# Side-chain variants of a minibinder against the UPF0125 protein ERCIPSTX3056_568

The target is the UPF0125 protein ERCIPSTX3056_568 from Enterobacterales, or possibly one domain of it: MSNILVDVVYALPNKQYLYRVELMPDSSVEEAITASGILDLRPDINLQKNKVGIFNQLVNLNDRLHDGDRVEIYRPITARKKSSLNIPK

The starting design is a 67-residue minibinder: QNYDFTEVSPLNSRKFHAAMAQIRYFIKFGVPEADIVEILRGAIEQFKDTPKIRKIFEKTLREVLAQ

The two are predicted to dock like this:
Amino acid sequence: MSNILVDVVYALPNKQYLYRVELMPDSSVEEAITASGILDLRPDINLQKNKVGIFNQLVNLNDRLHDGDRVEIYRPITARKKSSLNIPK
Amino acid sequence: QNYDFTEVSPLNSRKFHAAMAQIRYFIKFGVPEADIVEILRGAIEQFKDTPKIRKIFEKTLREVLAQ
């Protein structure tokens, strides 16, 4: 019946966003990310594109959490960046 | 592995683990070496005043360049 404490982290090259959230037992990965407020602060995060893991293991947004988990939002792999780099053809 | 974070602040320890998780993710999924090196050099600069953390990123950079 006790609530759980979960970390939510997102790292840029020289800045790390660190949140600790208190959640009900059986809360999901997506619930932790939403509760952290990071999505409002970083609108560049898109859970359809950014992979998420727990201790470097990829997880689904509906996976359940355990007390002490670290939810890691990963930066997207550059190949998805449109960049609009106009590659001259 | 076990890091000796004696005299490292809890905040810097948390920043380290967040940064390293991102780097490990990129290494695991085969991101180009140049992109990984860029991130590692940024981390080395960010933690220049925290030698125990800086040295870990420097070691990781050497390992990446030795590929």

The site spans strands and loops of the target. The binder's first helix lies across target Val9, Gln16, Leu18 and Glu72 in the strands, and meets Lys51, Asn56, Leu58, Tyr74, Arg75 and Ile77 in the loops. Its second helix reaches target Asn14 and Gln16.

All structures and effects on binding are computed rather than measured. Each variant is built on, and compared with, the best design so far, called the template.

## Ala18→Thr

Carrying Ala18→Thr, the binder is predicted to bind far more weakly than the template. Ala18, in the first helix, rests against target Val9 and Gln16, whereas the variant cannot be placed reliably. A branched, polar side chain probably fits poorly in a space suited to a methyl group.

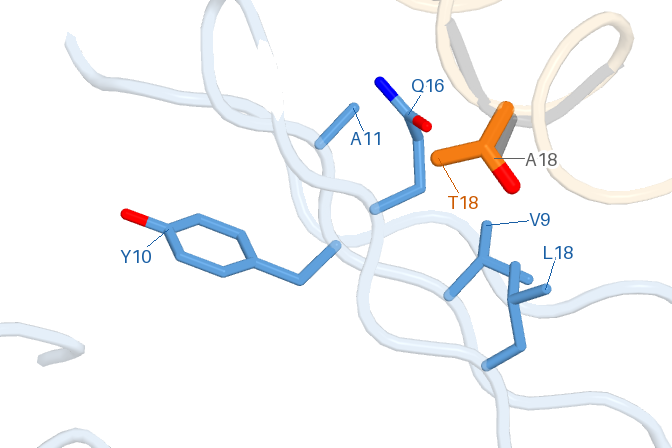
Ala18→Thr overlaid on the template pose, with the old side chain gray, the new one orange, and target residues including Val9 and Gln16 blue. Each close-up shows one of several predicted models, with close polar atoms joined by dashes; the text follows the consensus of the predictions, so the two can differ.

## Phe29→Tyr

On this prediction, Phe29→Tyr would make binding much weaker. Phe29, late in the first helix, leans on target Leu58. No dependable arrangement emerges with tyrosine, perhaps because its hydroxyl lacks a partner beside that nonpolar residue.

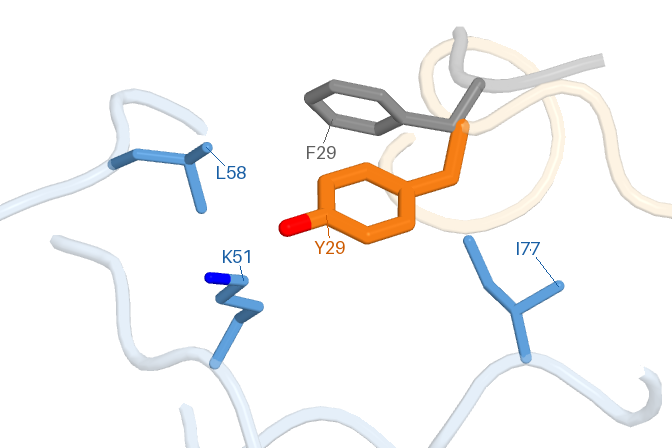
Phe29→Tyr overlaid on the template pose, near target Lys51, Leu58 and Ile77.

## Gln22→Tyr

Set against the template, Gln22→Tyr is computed to be far worse. From the first helix, Gln22 contacts target Tyr74 and Arg75 and hydrogen-bonds to the Arg75 backbone. The variant's placement is uncertain, but a rigid ring is unlikely to reproduce the slender amide's bonding geometry.

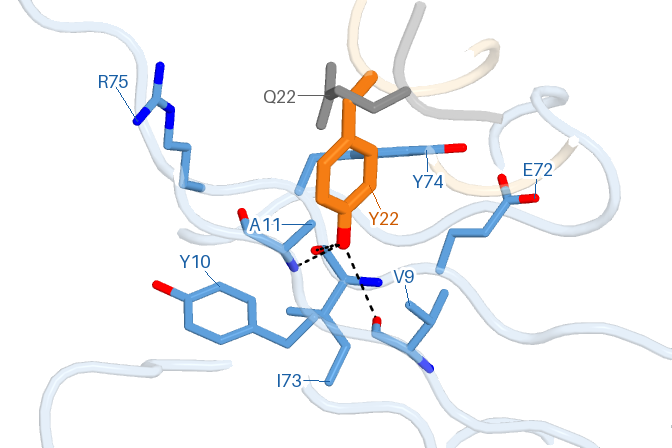
Gln22→Tyr with target Val9, Glu72, Tyr74 and Arg75.

## Tyr25→Trp

Tyr25→Trp on the binder sends predicted binding sharply down. Tyr25, also in the first helix, sits among target Lys51, Leu58, Tyr74 and Ile77. Tryptophan yields no convincing complex, suggesting that the larger indole does not fit between them.

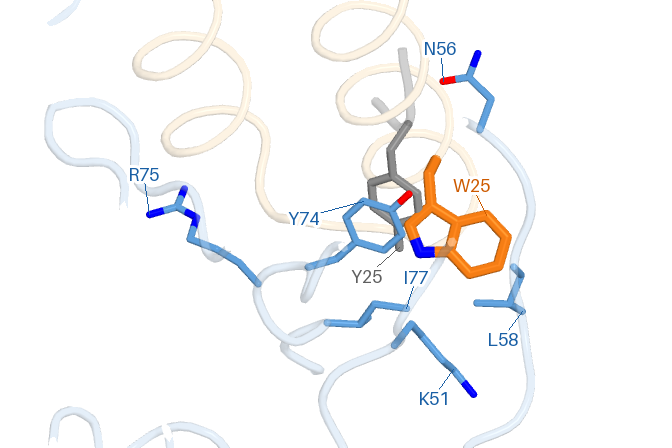
Tyr25→Trp with target Lys51, Leu58, Tyr74 and Ile77.

## Phe26→Tyr

With Phe26→Tyr, the binder is improved in predicted binding and becomes the template. Phe26, in the first helix, lies against target Arg75 and Ile77. Tyrosine keeps the Arg75 contact and, although the Ile77 contact drops away here, adds a hydrogen bond to the target's Pro76 backbone. That bond plausibly explains the gain, since it gives the new hydroxyl a partner while preserving the ring.

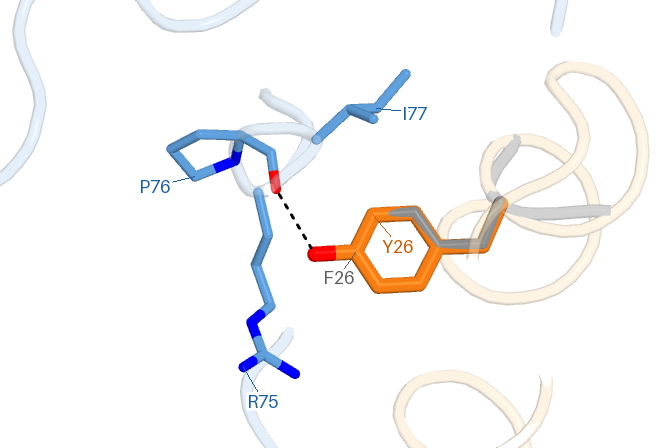
Phe26→Tyr beside target Arg75, Pro76 and Ile77.

## Tyr25→Trp alongside Tyr26

On the new template, Tyr25→Trp would again make modelled binding much weaker. Tyr25 still meets target Lys51, Leu58, Tyr74 and Ile77, and replacing it again leaves the binding mode unresolved. The binder's neighbouring Tyr26 does not rescue the mutation.

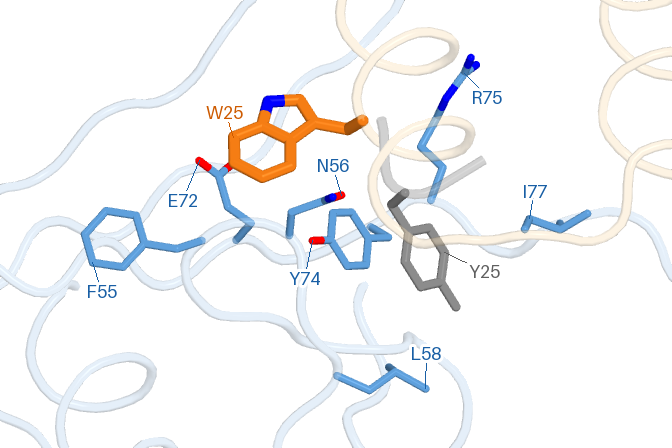
Tyr25→Trp with target Asn56, Leu58, Tyr74 and Ile77.

## Tyr25→Glu

Relative to the template, Tyr25→Glu is predicted to be far worse. The ring's contacts give way to a complex too uncertain to interpret. Glutamate could in principle pair with target Lys51, but probably serves poorly against Leu58, Tyr74 and Ile77, where burying a charge is costly.

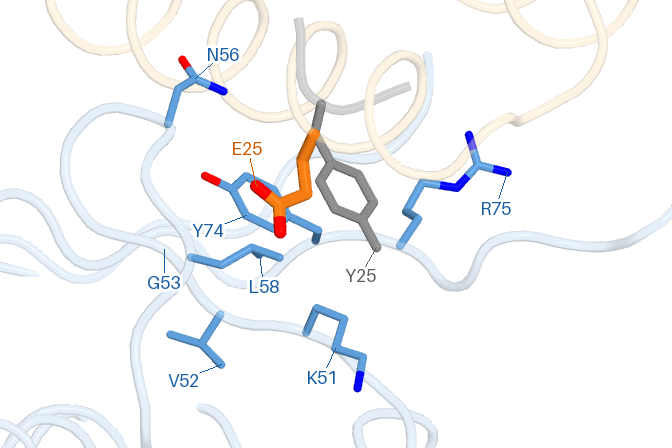
Tyr25→Glu overlaid on the template pose, near target Lys51, Leu58 and Tyr74.

## Tyr25→Glu and Phe29→Ile

Together, Tyr25→Glu and Phe29→Ile lower expected binding steeply. In the template, both rings touch target Leu58 and Ile77; without them, no reliable pose is found. Glu25 is already very damaging alone, so the effect of Ile29 cannot be judged.

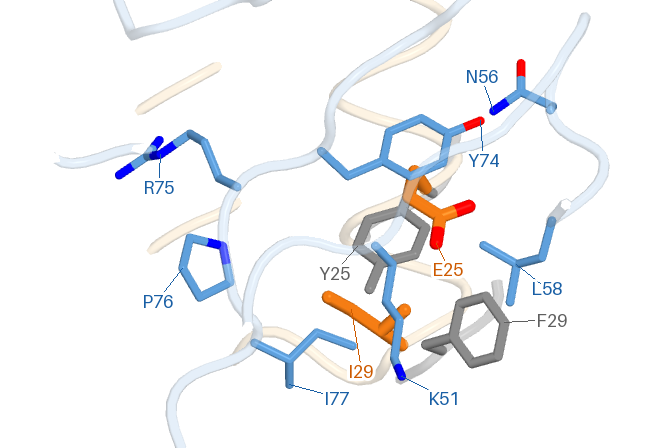
Tyr25→Glu and Phe29→Ile overlaid on the template pose, near target Leu58, Tyr74 and Ile77.

## Tyr25→Leu

Carrying Tyr25→Leu, the binder is severely impaired in predicted binding. Leucine is hydrophobic, yet no trustworthy fit replaces that of tyrosine among target Lys51, Leu58, Tyr74 and Ile77. Shape and reach therefore seem to matter as well as nonpolar character.

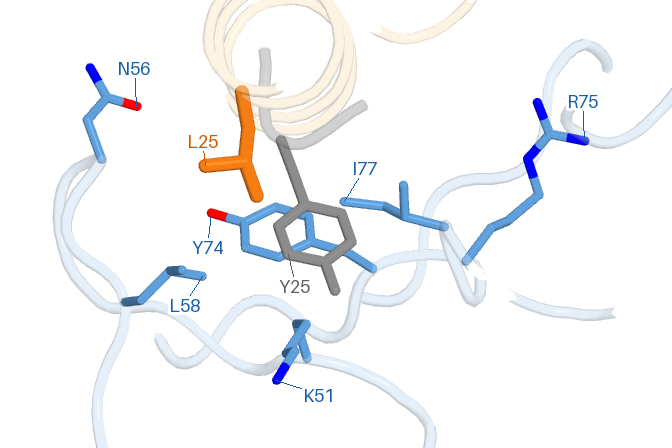
Tyr25→Leu with target Lys51, Leu58, Tyr74 and Ile77.

## Leu11→Glu

By this calculation, Leu11→Glu would weaken binding greatly. Leu11, early in the first helix, only grazes target Leu18, and glutamate makes no consistent contact with the target. So small a change in contacts does not explain the loss.

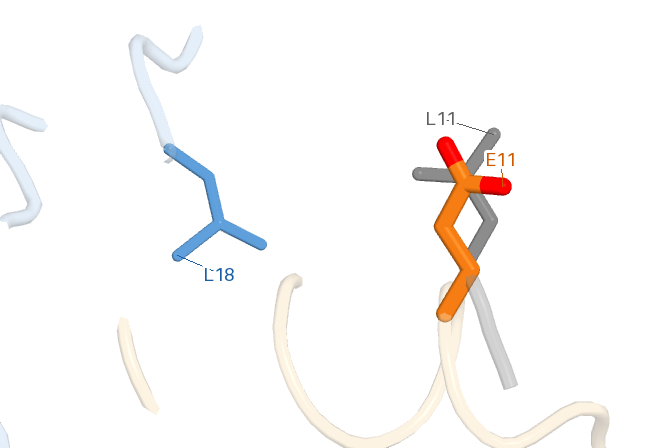
Leu11→Glu with target Leu18.

## Ala21→Asn

Compared with the template, Ala21→Asn is computed to be far worse. Ala21, in the first helix, sits against target Glu72, and its backbone hydrogen-bonds to target Asn56. The variant has no well-defined placement; a larger side chain may prevent this close approach.

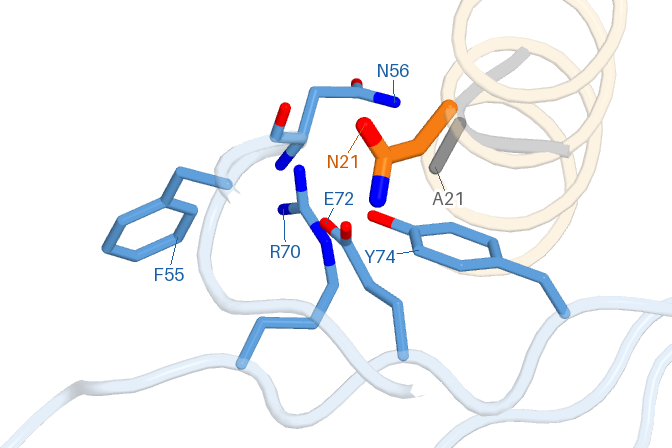
Ala21→Asn overlaid on the template pose, near target Asn56, Arg70 and Glu72.

## Leu11→Lys and Ile39→Phe

Leu11→Lys with Ile39→Phe leaves predicted binding about level, and neither is retained. Lys11 brushes target Leu18 much as leucine does. In the second helix, Ile39 scarcely reaches target Pro13 and Arg75, whereas phenylalanine settles against Ala11, Leu12 and Pro13. Binder Ala43 gains a backbone-to-backbone hydrogen bond with target Pro13, but binder Tyr26 loses its bond to target Pro76, so the changes may cancel.

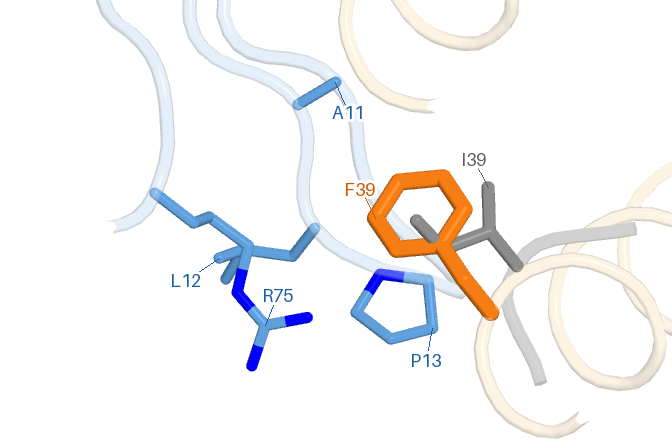
Ile39→Phe with target Ala11, Leu12, Pro13 and Arg75.

## Gly42→Ala

Bearing Gly42→Ala, the binder is predicted to bind better, and Ala42 joins Tyr26 in the template. Glycine, in the second helix, makes only glancing contact with target Asn14, while alanine rests on target Pro13. The methyl group probably adds nonpolar packing and may also steady the helix.

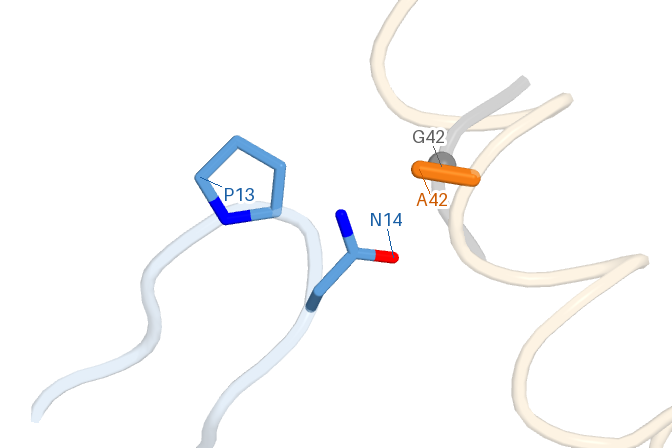
Gly42→Ala beside target Pro13 and Asn14.

## Gln46→Glu

On this prediction, Gln46→Glu would make binding weaker. Either side chain hydrogen-bonds from the second helix to target Gln16, but binder Ala19 loses its contact with that residue in the variant. Exchanging a neutral amide for a charge may unsettle the local packing.

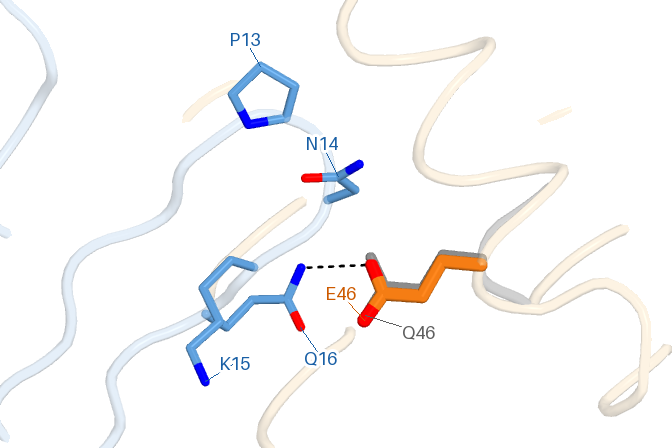
Gln46→Glu with target Pro13, Asn14, Lys15 and Gln16.

## Phe47→Gly

Against the template, Phe47→Gly is modelled as far worse. Phe47, in the second helix, hardly meets target Gln16, yet its removal leaves no credible complex. Direct contact does not account for this; losing the ring and introducing a flexible glycine may destabilize the binder's own fold.

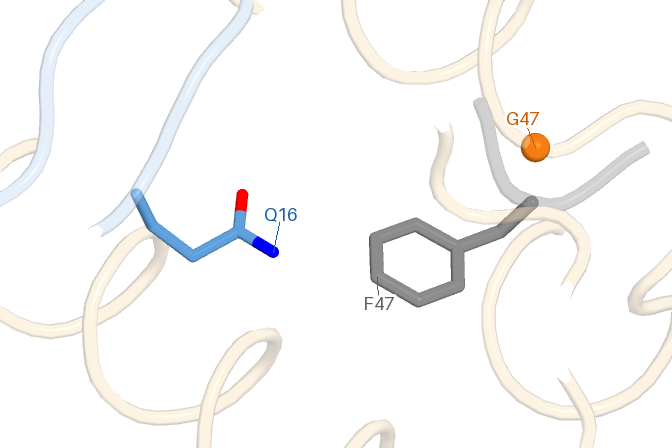
Phe47→Gly with target Gln16.

## Arg24→Leu and Gln46→His

Arg24→Leu and Gln46→His on the binder keep expected binding roughly flat, and the template stands. In the first helix, Leu24 contacts target Asn56 as arginine does. His46 preserves the hydrogen bond to target Gln16 and adds contact with Asn14, while binder His17 and Ala19 lose touch with target Arg70 and Gln16, respectively. The pair appears tolerated, though opposing effects cannot be excluded.

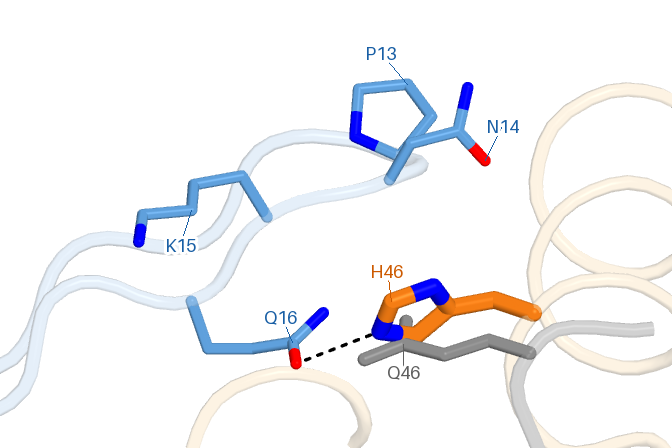
Gln46→His with target Pro13, Asn14, Lys15 and Gln16.

## Tyr25→Met

With Tyr25→Met, the binder is greatly impaired in computed binding. Methionine keeps target Leu58 and Tyr74 but trades Lys51 and Ile77 for Asn56 and Gln57, and the binder shifts. Binder Tyr26 now touches target Tyr74 and bonds to the Arg75 backbone, and the backbone of binder Lys15 bonds to target Gln16. However, binder His17 leaves target Arg70, and binder Ala18 and Ala19 leave Gln16. The tyrosine ring may thus help position the whole helix.

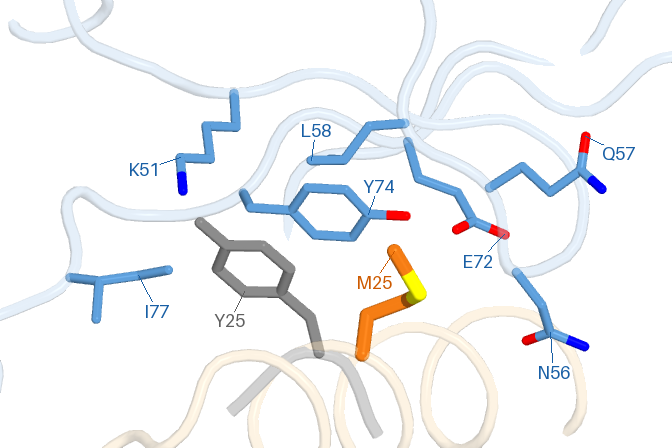
Tyr25→Met with target Asn56, Gln57, Leu58 and Tyr74.

## Val31→Lys

As modelled, Val31→Lys would make binding much weaker. Val31, in the loop after the first helix, contacts target Ile77, and the variant cannot be positioned with confidence. A long, charged side chain probably suits this nonpolar contact poorly.

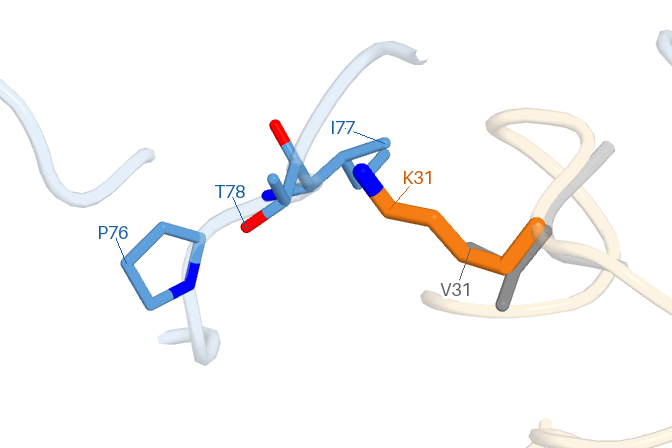
Val31→Lys overlaid on the template pose, near target Pro76, Ile77 and Thr78.

## Val31→Ala and Ile39→Asp

Set against the template, Val31→Ala with Ile39→Asp is predicted to be better, and both are kept. Ala31 preserves the contact with target Ile77. Where Ile39 only skims target Arg75, aspartate forms a salt bridge with it and lies against Pro13. Binder Pro32 also gains contact with target Arg80. The charge pair is a plausible source of the gain, but neither mutation is tested alone.

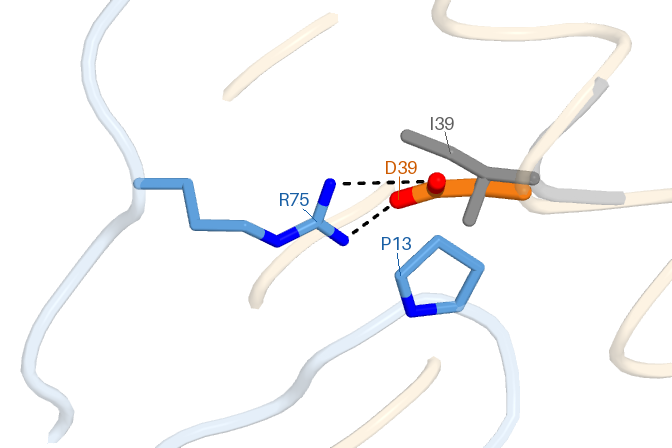
Ile39→Asp with target Pro13 and Arg75, the earlier binder overlaid on the new pose.

## The resulting design and what the target favors

The best design carries Phe26→Tyr, Val31→Ala, Ile39→Asp and Gly42→Ala. Its interface is modelled with confidence, and it is predicted to bind far better than the start.

Its sequence is: QNYDFTEVSPLNSRKFHAAMAQIRYYIKFGAPEADIVEDLRAAIEQFKDTPKIRKIFEKTLREVLAQ

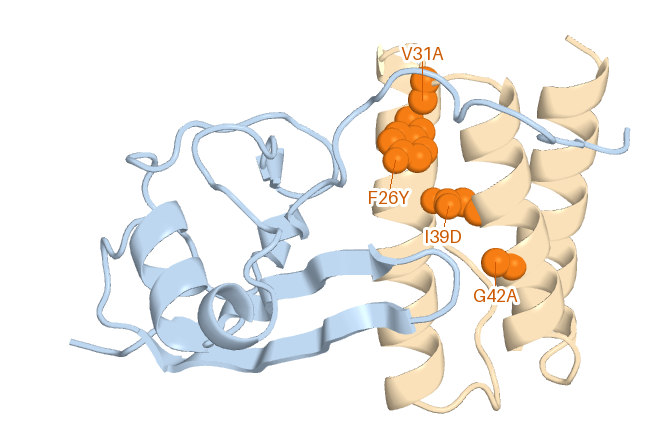
The final complex, with the target pale blue, the binder pale orange and side chains that differ from the start as orange spheres.

The predictions favor an interface carried by the binder's first helix: small alanines at 18 and 21, glutamine at 22 to reach the target backbone, and Tyr25 and Phe29 against target Leu58 and its surroundings. Position 26 prefers tyrosine, whose hydroxyl can bond to target Pro76. Beyond that helix, they favor alanine at 42 against target Pro13, a neutral hydrogen-bonding residue at 46, and a small nonpolar residue at 31 combined with aspartate at 39, facing target Arg75.

The same predictions argue against larger side chains at binder positions 18, 21 and 22, a hydroxyl on the ring at 29, and tryptophan, glutamate, leucine or methionine at 25. They also disfavor lysine at 31, glutamate at 11 or 46, and glycine at 47, even though positions 11 and 47 make little contact with the target.